Designing a minibinder against a Limnospira tetratricopeptide repeat protein

The target is a tetratricopeptide repeat protein from Limnospira, possibly just one domain of it.

Target sequence: LNSIGGVYRQIGQPQEALTYFQQALSITREVSDRAGEATTLNSIGGVYRDIGQPQEALTYYQQALPIRREVSDRAGEATTLNNIGVVYSNIGQPQEALKYYQQALPI

Starting binder: SVAKKAEKALDELDDDDDSVEISIEKAEKILDLVQKELKDKGLPALDEKFVKNVKASVKENDKDAIKFILRLLYKLAKKYGL

Backbone model:
Amino acid sequence: LNSIGGVYRQIGQPQEALTYFQQALSITREVSDRAGEATTLNSIGGVYRDIGQPQEALTYYQQALPIRREVSDRAGEATTLNNIGVVYSNIGQPQEALKYYQQALPI
Amino acid sequence: SVAKKAEKALDELDDDDDSVEISIEKAEKILDLVQKELKDKGLPALDEKFVKNVKASVKENDKDAIKFILRLLYKLAKKYGL
Repeated sequence: LNSIGGVYRQIGQPQEALTYFQQALSITREVSDRAGEATTLNSIGGVYRDIGQPQEALTYYQQALPIRREVSDRAGEATTLNNIGVVYSNIGQPQEALKYYQQALPI
Repeated sequence: SVAKKAEKALDELDDDDDSVEISIEKAEKILDLVQKELKDKGLPALDEKFVKNVKASVKENDKDAIKFILRLLYKLAKKYGL
């Protein structure tokens, strides 16, 4: 999913992306848009992954995952699971990554 | 209403041959209308940096990004009766 903040990620402006996503996150909560909240949290995780901050990335992905399950967004759930797996693989924890990849496979 | 304009724009974007450019223009107009209505009614206005960032992002012609913002504007307009 390309989101509005995805533009700032693509052009290497991660702080602008985070600023945008945090504002979007606040609005999704204000209007009780759970699906939008999860999408935004997943995107924030992606920015932190891009800038080499894997623990922050995991924190946001882990927040998005239960929301996507709550709203029955199977495709979104698979995306977030895969993203978590990529972070663990990147930080040299392939067995942990496999756990998340395996959860994404039947989706 | 602004909510109805947002809903119509979402419907038009859903399955359309060449409508991304038209949907960009509509998304920017709806954003401006929401911001004007919030200010006119004394409601919490959108951050001007957020408005600028939305406009920059929709110009990338990403259908999913445009859908996300239109849905967000729709729900905001619904919440405040715009």

Every structure and effect on binding described here is computed, not measured.

The first step puts p.Arg71Lys and p.Leu76Ile into the binder, and what they do, basically, is slash predicted binding. In the starting design, our incumbent, both sit in helix 4: Arg71 forms a salt bridge with target Asp33 and Leu76 rests on target Val31. The variant has no reliable placement, so keeping charge and hydrophobicity is apparently not enough.

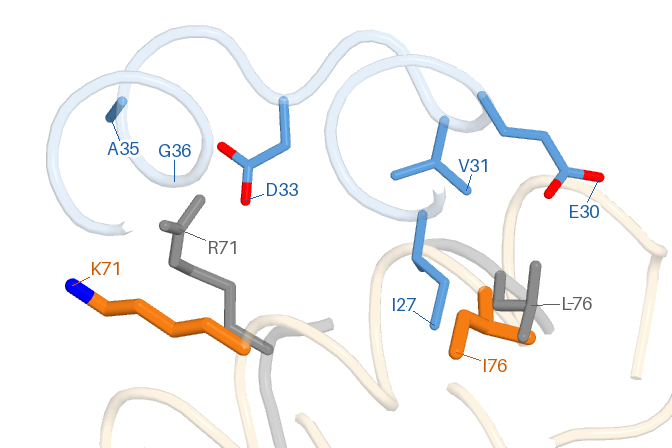
Binder mutations p.Arg71Lys and p.Leu76Ile near target Val31 and Asp33, with old side chains gray, new ones orange and target residues blue. In every panel, a dashed line is a polar contact in that particular model; the discussion ignores those that don't recur across predictions.

Following p.Ser57Arg, predicted affinity increases sharply, giving a new incumbent. In helix 3, the small serine touches target Ile4, whereas arginine lies against target Tyr20. Its long chain and flat, charged tip plausibly suit an aromatic ring.

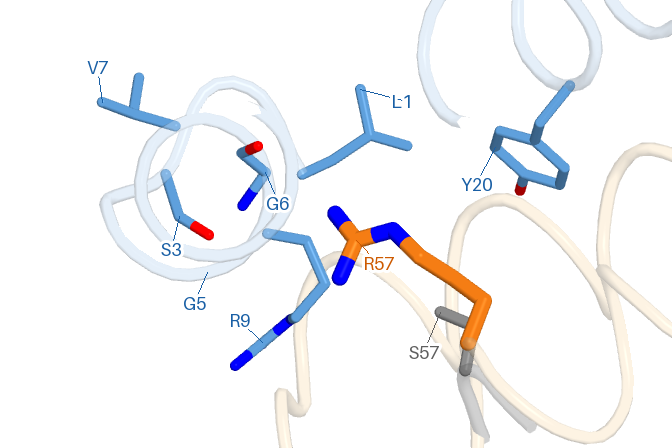
Mutation p.Ser57Arg with target Tyr20 and Arg9.

By the model's reckoning, the variant with p.Leu46Gln, p.Arg57Glu and p.Tyr80Asn binds far more weakly than the incumbent. Loop residue Leu46 only grazes target Ile27, but Arg57 covers target Tyr20 and Tyr80 hydrogen-bonds to target Glu30. Reversing a charge or shortening that donor could each explain the uncertain docking.

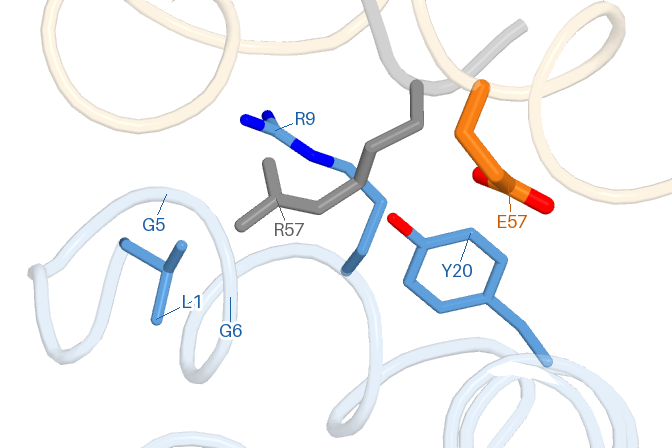
Mutation p.Arg57Glu, overlaid on the earlier pose, with target Tyr20 and Arg9.

It seems that p.Leu72Gln is highly unfavorable to predicted binding. Leu72, in helix 4, nestles against target Ile27 and Thr28, and with glutamine the model cannot settle on a complex. A polar amide probably pays for shedding water against this largely nonpolar patch.

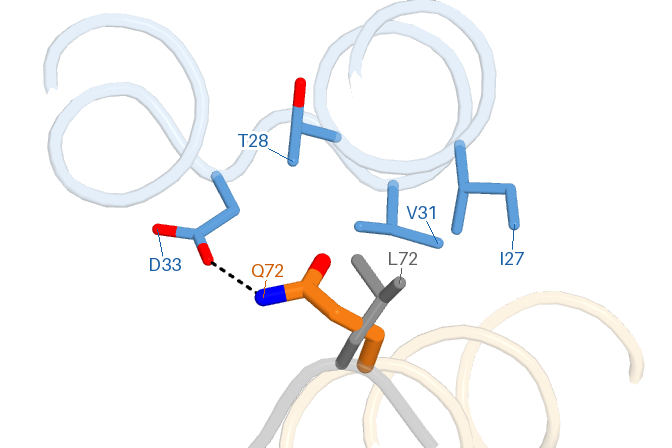
Mutation p.Leu72Gln with target Ile27 and Thr28.

For p.Phe50Leu with p.Asn53Val, the computed call is strongly unfavorable. From helix 3, Phe50 spans target Tyr20, Gln23, Ala24 and Ile27, while Asn53 leans on that same tyrosine. No convincing pose emerges, perhaps because leucine covers less surface or because valine fits a helix less comfortably.

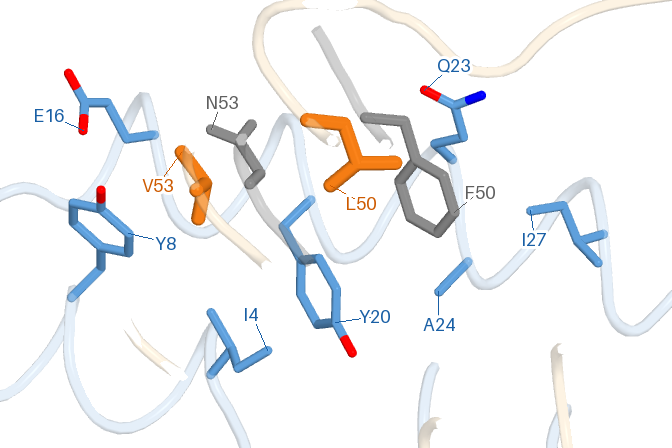
Mutations p.Phe50Leu and p.Asn53Val with target Tyr20, Gln23, Ala24 and Ile27.

What p.Phe50Tyr, p.Asp62Glu and p.Phe68Lys do together is greatly reduce modelled binding, leaving the placement unresolved. Loop residue Asp62 hardly reaches target Ser3, so suspicion falls on the rings. Position 50 gains a hydroxyl in close quarters, and Phe68, which sits in helix 4 against target Gly36 and Thr39, becomes charged.

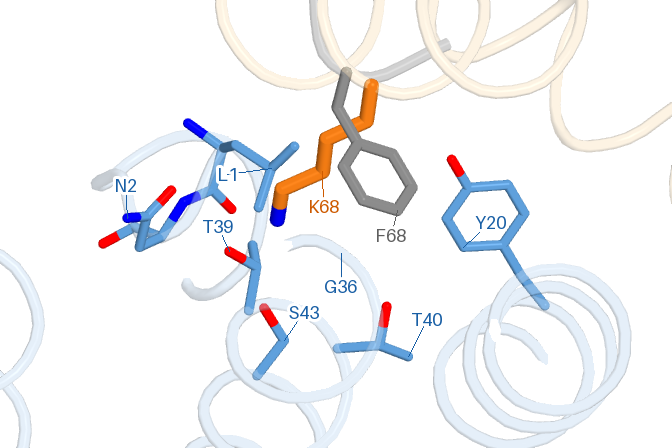
Mutation p.Phe68Lys, overlaid on the earlier pose, with target Gly36 and Thr39.

Predicted affinity after p.Glu60Lys and p.Phe68Leu falls steeply, and the docking is doubtful. Glu60, in helix 3, pairs with target Arg9, which lysine would tend to repel. Leucine also offers target Gly36 and Thr39 less flat surface than phenylalanine does. Either could be responsible.

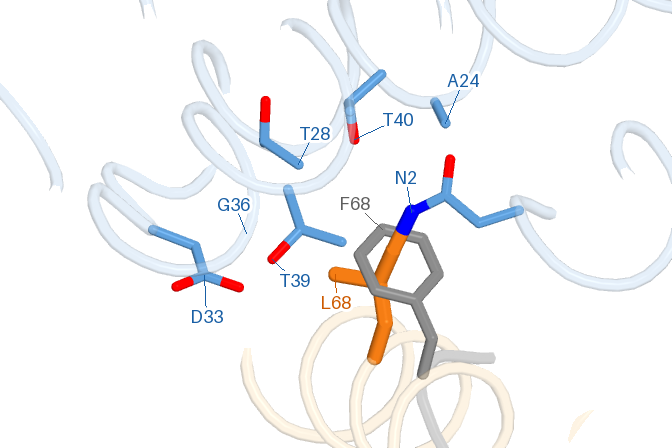
Mutation p.Phe68Leu with target Gly36 and Thr39.

The model rates p.Glu60Ala, p.Ala65Leu and p.Phe68Arg, combined, far below the incumbent and finds no dependable fit. Again the salt bridge to target Arg9 and the ring at 68 go together. Ala65, in helix 4, has no consistent target contact, though leucine there might cause crowding.

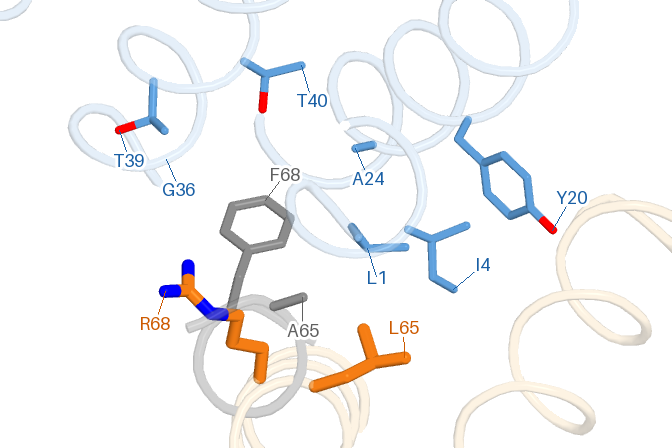
Mutations p.Ala65Leu and p.Phe68Arg with target Ile4, Gly36 and Thr39.

It seems that p.Val54Ala plus p.Tyr80Lys favors predicted binding, and this variant becomes the incumbent. Position 54, in helix 3, just brushes target Tyr20 with either side chain. At the end of helix 4, Lys80 turns a hydrogen bond with target Glu30 into a salt bridge, while binder Phe68 picks up target Ala24. Charge pairing is an appealing explanation, but neither mutation is tested alone.

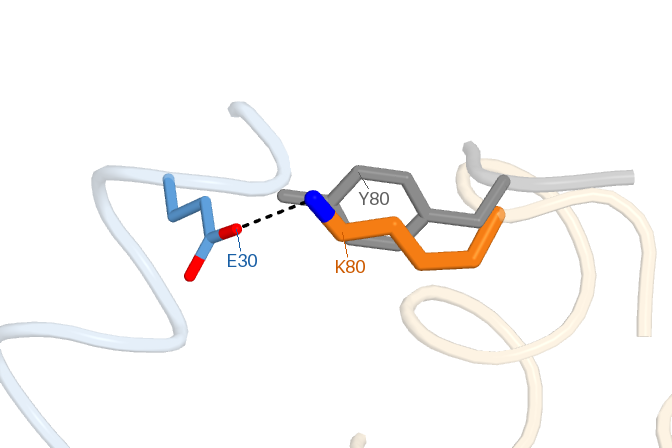
Mutation p.Tyr80Lys with target Glu30.

The computed verdict on p.Lys49Ala, p.Arg57Asn and p.Asp62Ala is strongly unfavorable, with no clear binding mode. Lys49, in helix 3, only skims target Thr19 and Gln23, and Asp62 has no lasting contact. Arg57 now lies on target Tyr8 and Tyr20, so the short asparagine is the likeliest cause.

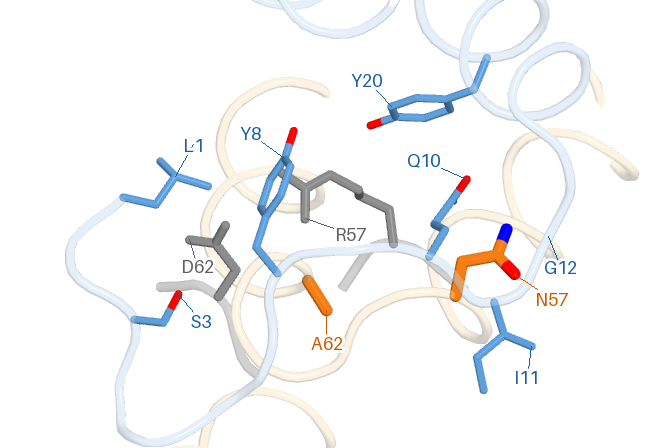
Mutations p.Arg57Asn and p.Asp62Ala, overlaid on the earlier pose, with target Ser3, Tyr8 and Tyr20.

What p.Glu7Lys, p.Ile22Glu and p.Lys79Trp do is boost predicted binding, and all three join the incumbent. Positions 7 and 22, in helices 1 and 2, stay clear of the target. In helix 4, Lys79 touches target Glu30 and Val31 and hydrogen-bonds to the former's backbone, whereas tryptophan lays its broad ring over Val31 and Ser32.

The neighbors shift too. Binder Ala54 and Phe68 settle onto target Tyr20, and Phe68 trades target Gly36 for Phe21. Binder Leu72 lets go of target Thr28, and binder Lys75 of target Val31. Better aromatic packing may underlie the gain, though the distant mutations could contribute.

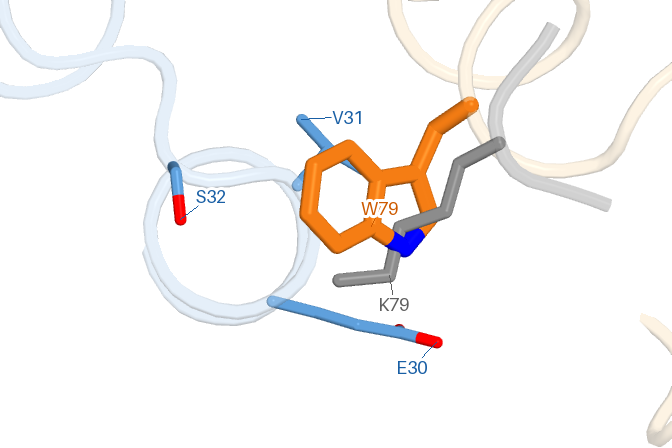
Mutation p.Lys79Trp with target Glu30, Val31 and Ser32.

Modelled affinity following p.Phe50Ile and p.Glu60Asp drops a long way, and the pose becomes uncertain. Glu60 no longer holds a target contact, which points toward position 50. Branched isoleucine probably cannot reproduce the ring's spread from target Tyr20 to Ile27.

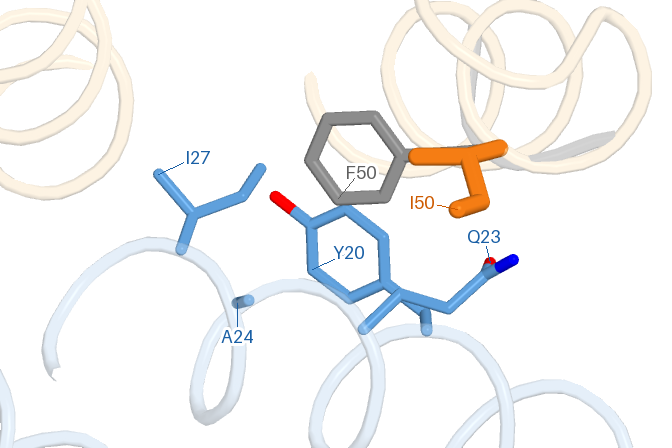
Mutation p.Phe50Ile, overlaid on the earlier pose, with target Tyr20, Gln23, Ala24 and Ile27.

By the model's reckoning, p.Phe50Gly alone makes a much weaker binder, with no trustworthy placement. This isolates position 50. Glycine removes the side chain facing target Tyr20, Gln23, Ala24 and Ile27, and may loosen helix 3 as well.

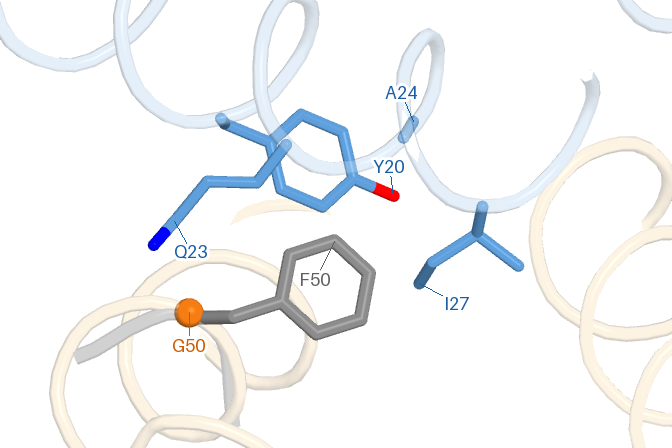
Mutation p.Phe50Gly, overlaid on the earlier pose, with target Tyr20, Gln23, Ala24 and Ile27.

It seems that p.Glu60Arg is roughly inconsequential for predicted binding, so the incumbent stays. Glutamate makes no regular contact here, and arginine merely grazes target Gln13 and Glu16. Tolerating a charge reversal suggests that position 60 is peripheral in this pose.

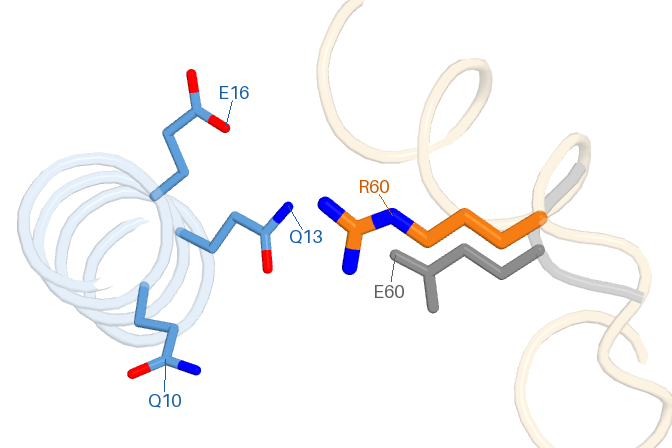
Mutation p.Glu60Arg with target Gln13 and Glu16.

For p.Arg71Asn with p.Lys75Ser, the predicted effect is heavily unfavorable. Both helix 4 residues meet target Asp33, Arg71 through a salt bridge and Lys75 by lying alongside it. Short, neutral replacements lose both reach and charge, which may be why the complex is poorly defined.

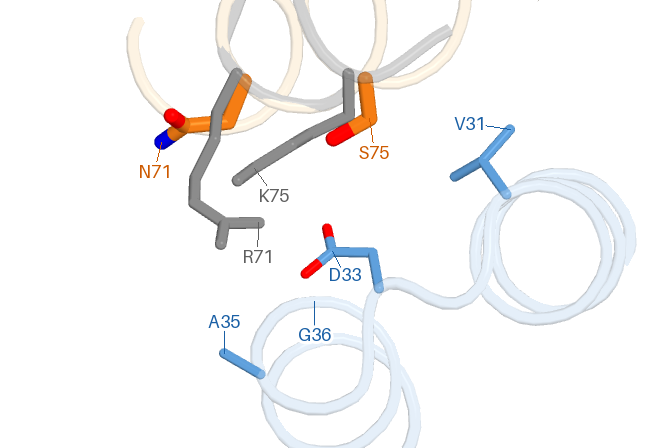
Mutations p.Arg71Asn and p.Lys75Ser, overlaid on the earlier pose, with target Asp33.

What p.Lys49Glu, p.Phe68Ser and p.Arg71Asn do is cut computed binding drastically. Lys49 rests on target Thr19, Arg71 pairs with target Asp33, and Phe68 now fits among target Tyr20, Phe21, Ala24, Thr39 and Thr40. Serine could hardly fill that space, but the lack of a credible pose cannot be pinned on one mutation.

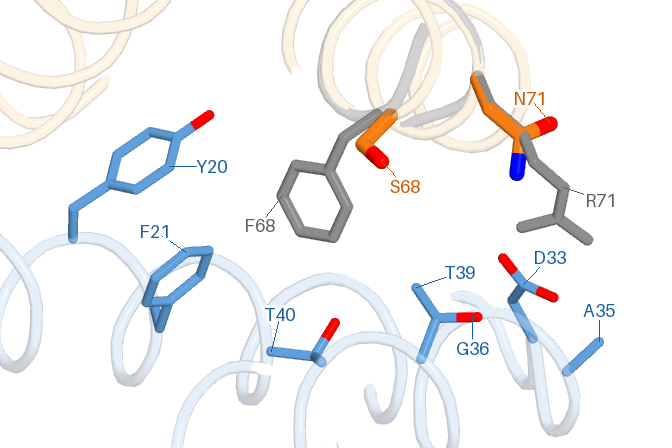
Mutations p.Phe68Ser and p.Arg71Asn, overlaid on the earlier pose, with target Tyr20, Phe21, Asp33 and Thr39.

Predicted affinity following p.Phe50Leu, p.Arg57Asn and p.Arg71Met decreases greatly, without a settled docking. The variant gives up the ring against target Tyr20 and Ile27, the arginine across target Tyr20 and Phe21, and the charge opposite target Asp33. Each loss could plausibly contribute.

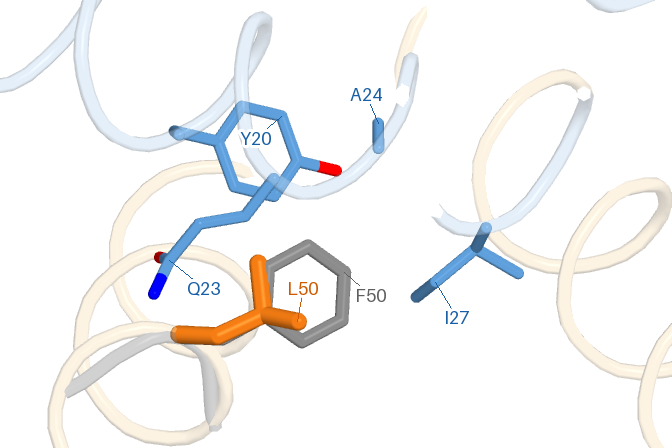
Mutation p.Phe50Leu, overlaid on the earlier pose, with target Tyr20, Gln23, Ala24 and Ile27.

The best design overall carries p.Glu7Lys, p.Ile22Glu, p.Val54Ala, p.Ser57Arg, p.Lys79Trp and p.Tyr80Lys. It has a confidently modelled interface and is predicted to bind far better than the starting design.

Final binder: SVAKKAKKALDELDDDDDSVEESIEKAEKILDLVQKELKDKGLPALDEKFVKNAKARVKENDKDAIKFILRLLYKLAKWKGL

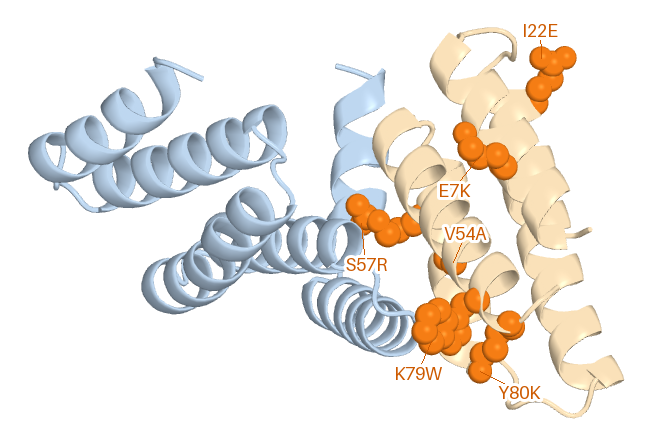
The whole final complex, with the target pale blue, the binder pale orange and side chains that differ from the start as orange spheres.

The predictions favor a binder that covers the target's Tyr20, Phe21, Ala24 and Ile27 with large side chains. On the binder, that means phenylalanine at 50, leucine at 72 and arginine at 57, each supported by a single mutation. Phenylalanine at 68 and leucine at 76 also look worth keeping, although they are only changed in combinations.

Around this core, the model prefers long, positive side chains facing the target's acids: binder Arg71 and Lys75 at Asp33, and Lys80 at Glu30. It also accommodates tryptophan at 79 over target Val31 and Ser32, and keeps binder Asp47 hydrogen-bonded to target Gln23. Position 60 appears to have some freedom. The predictions argue against shrinking the core rings, putting polar groups into the nonpolar patch, removing the charges near Asp33, or assuming that a similar side chain will do the same job.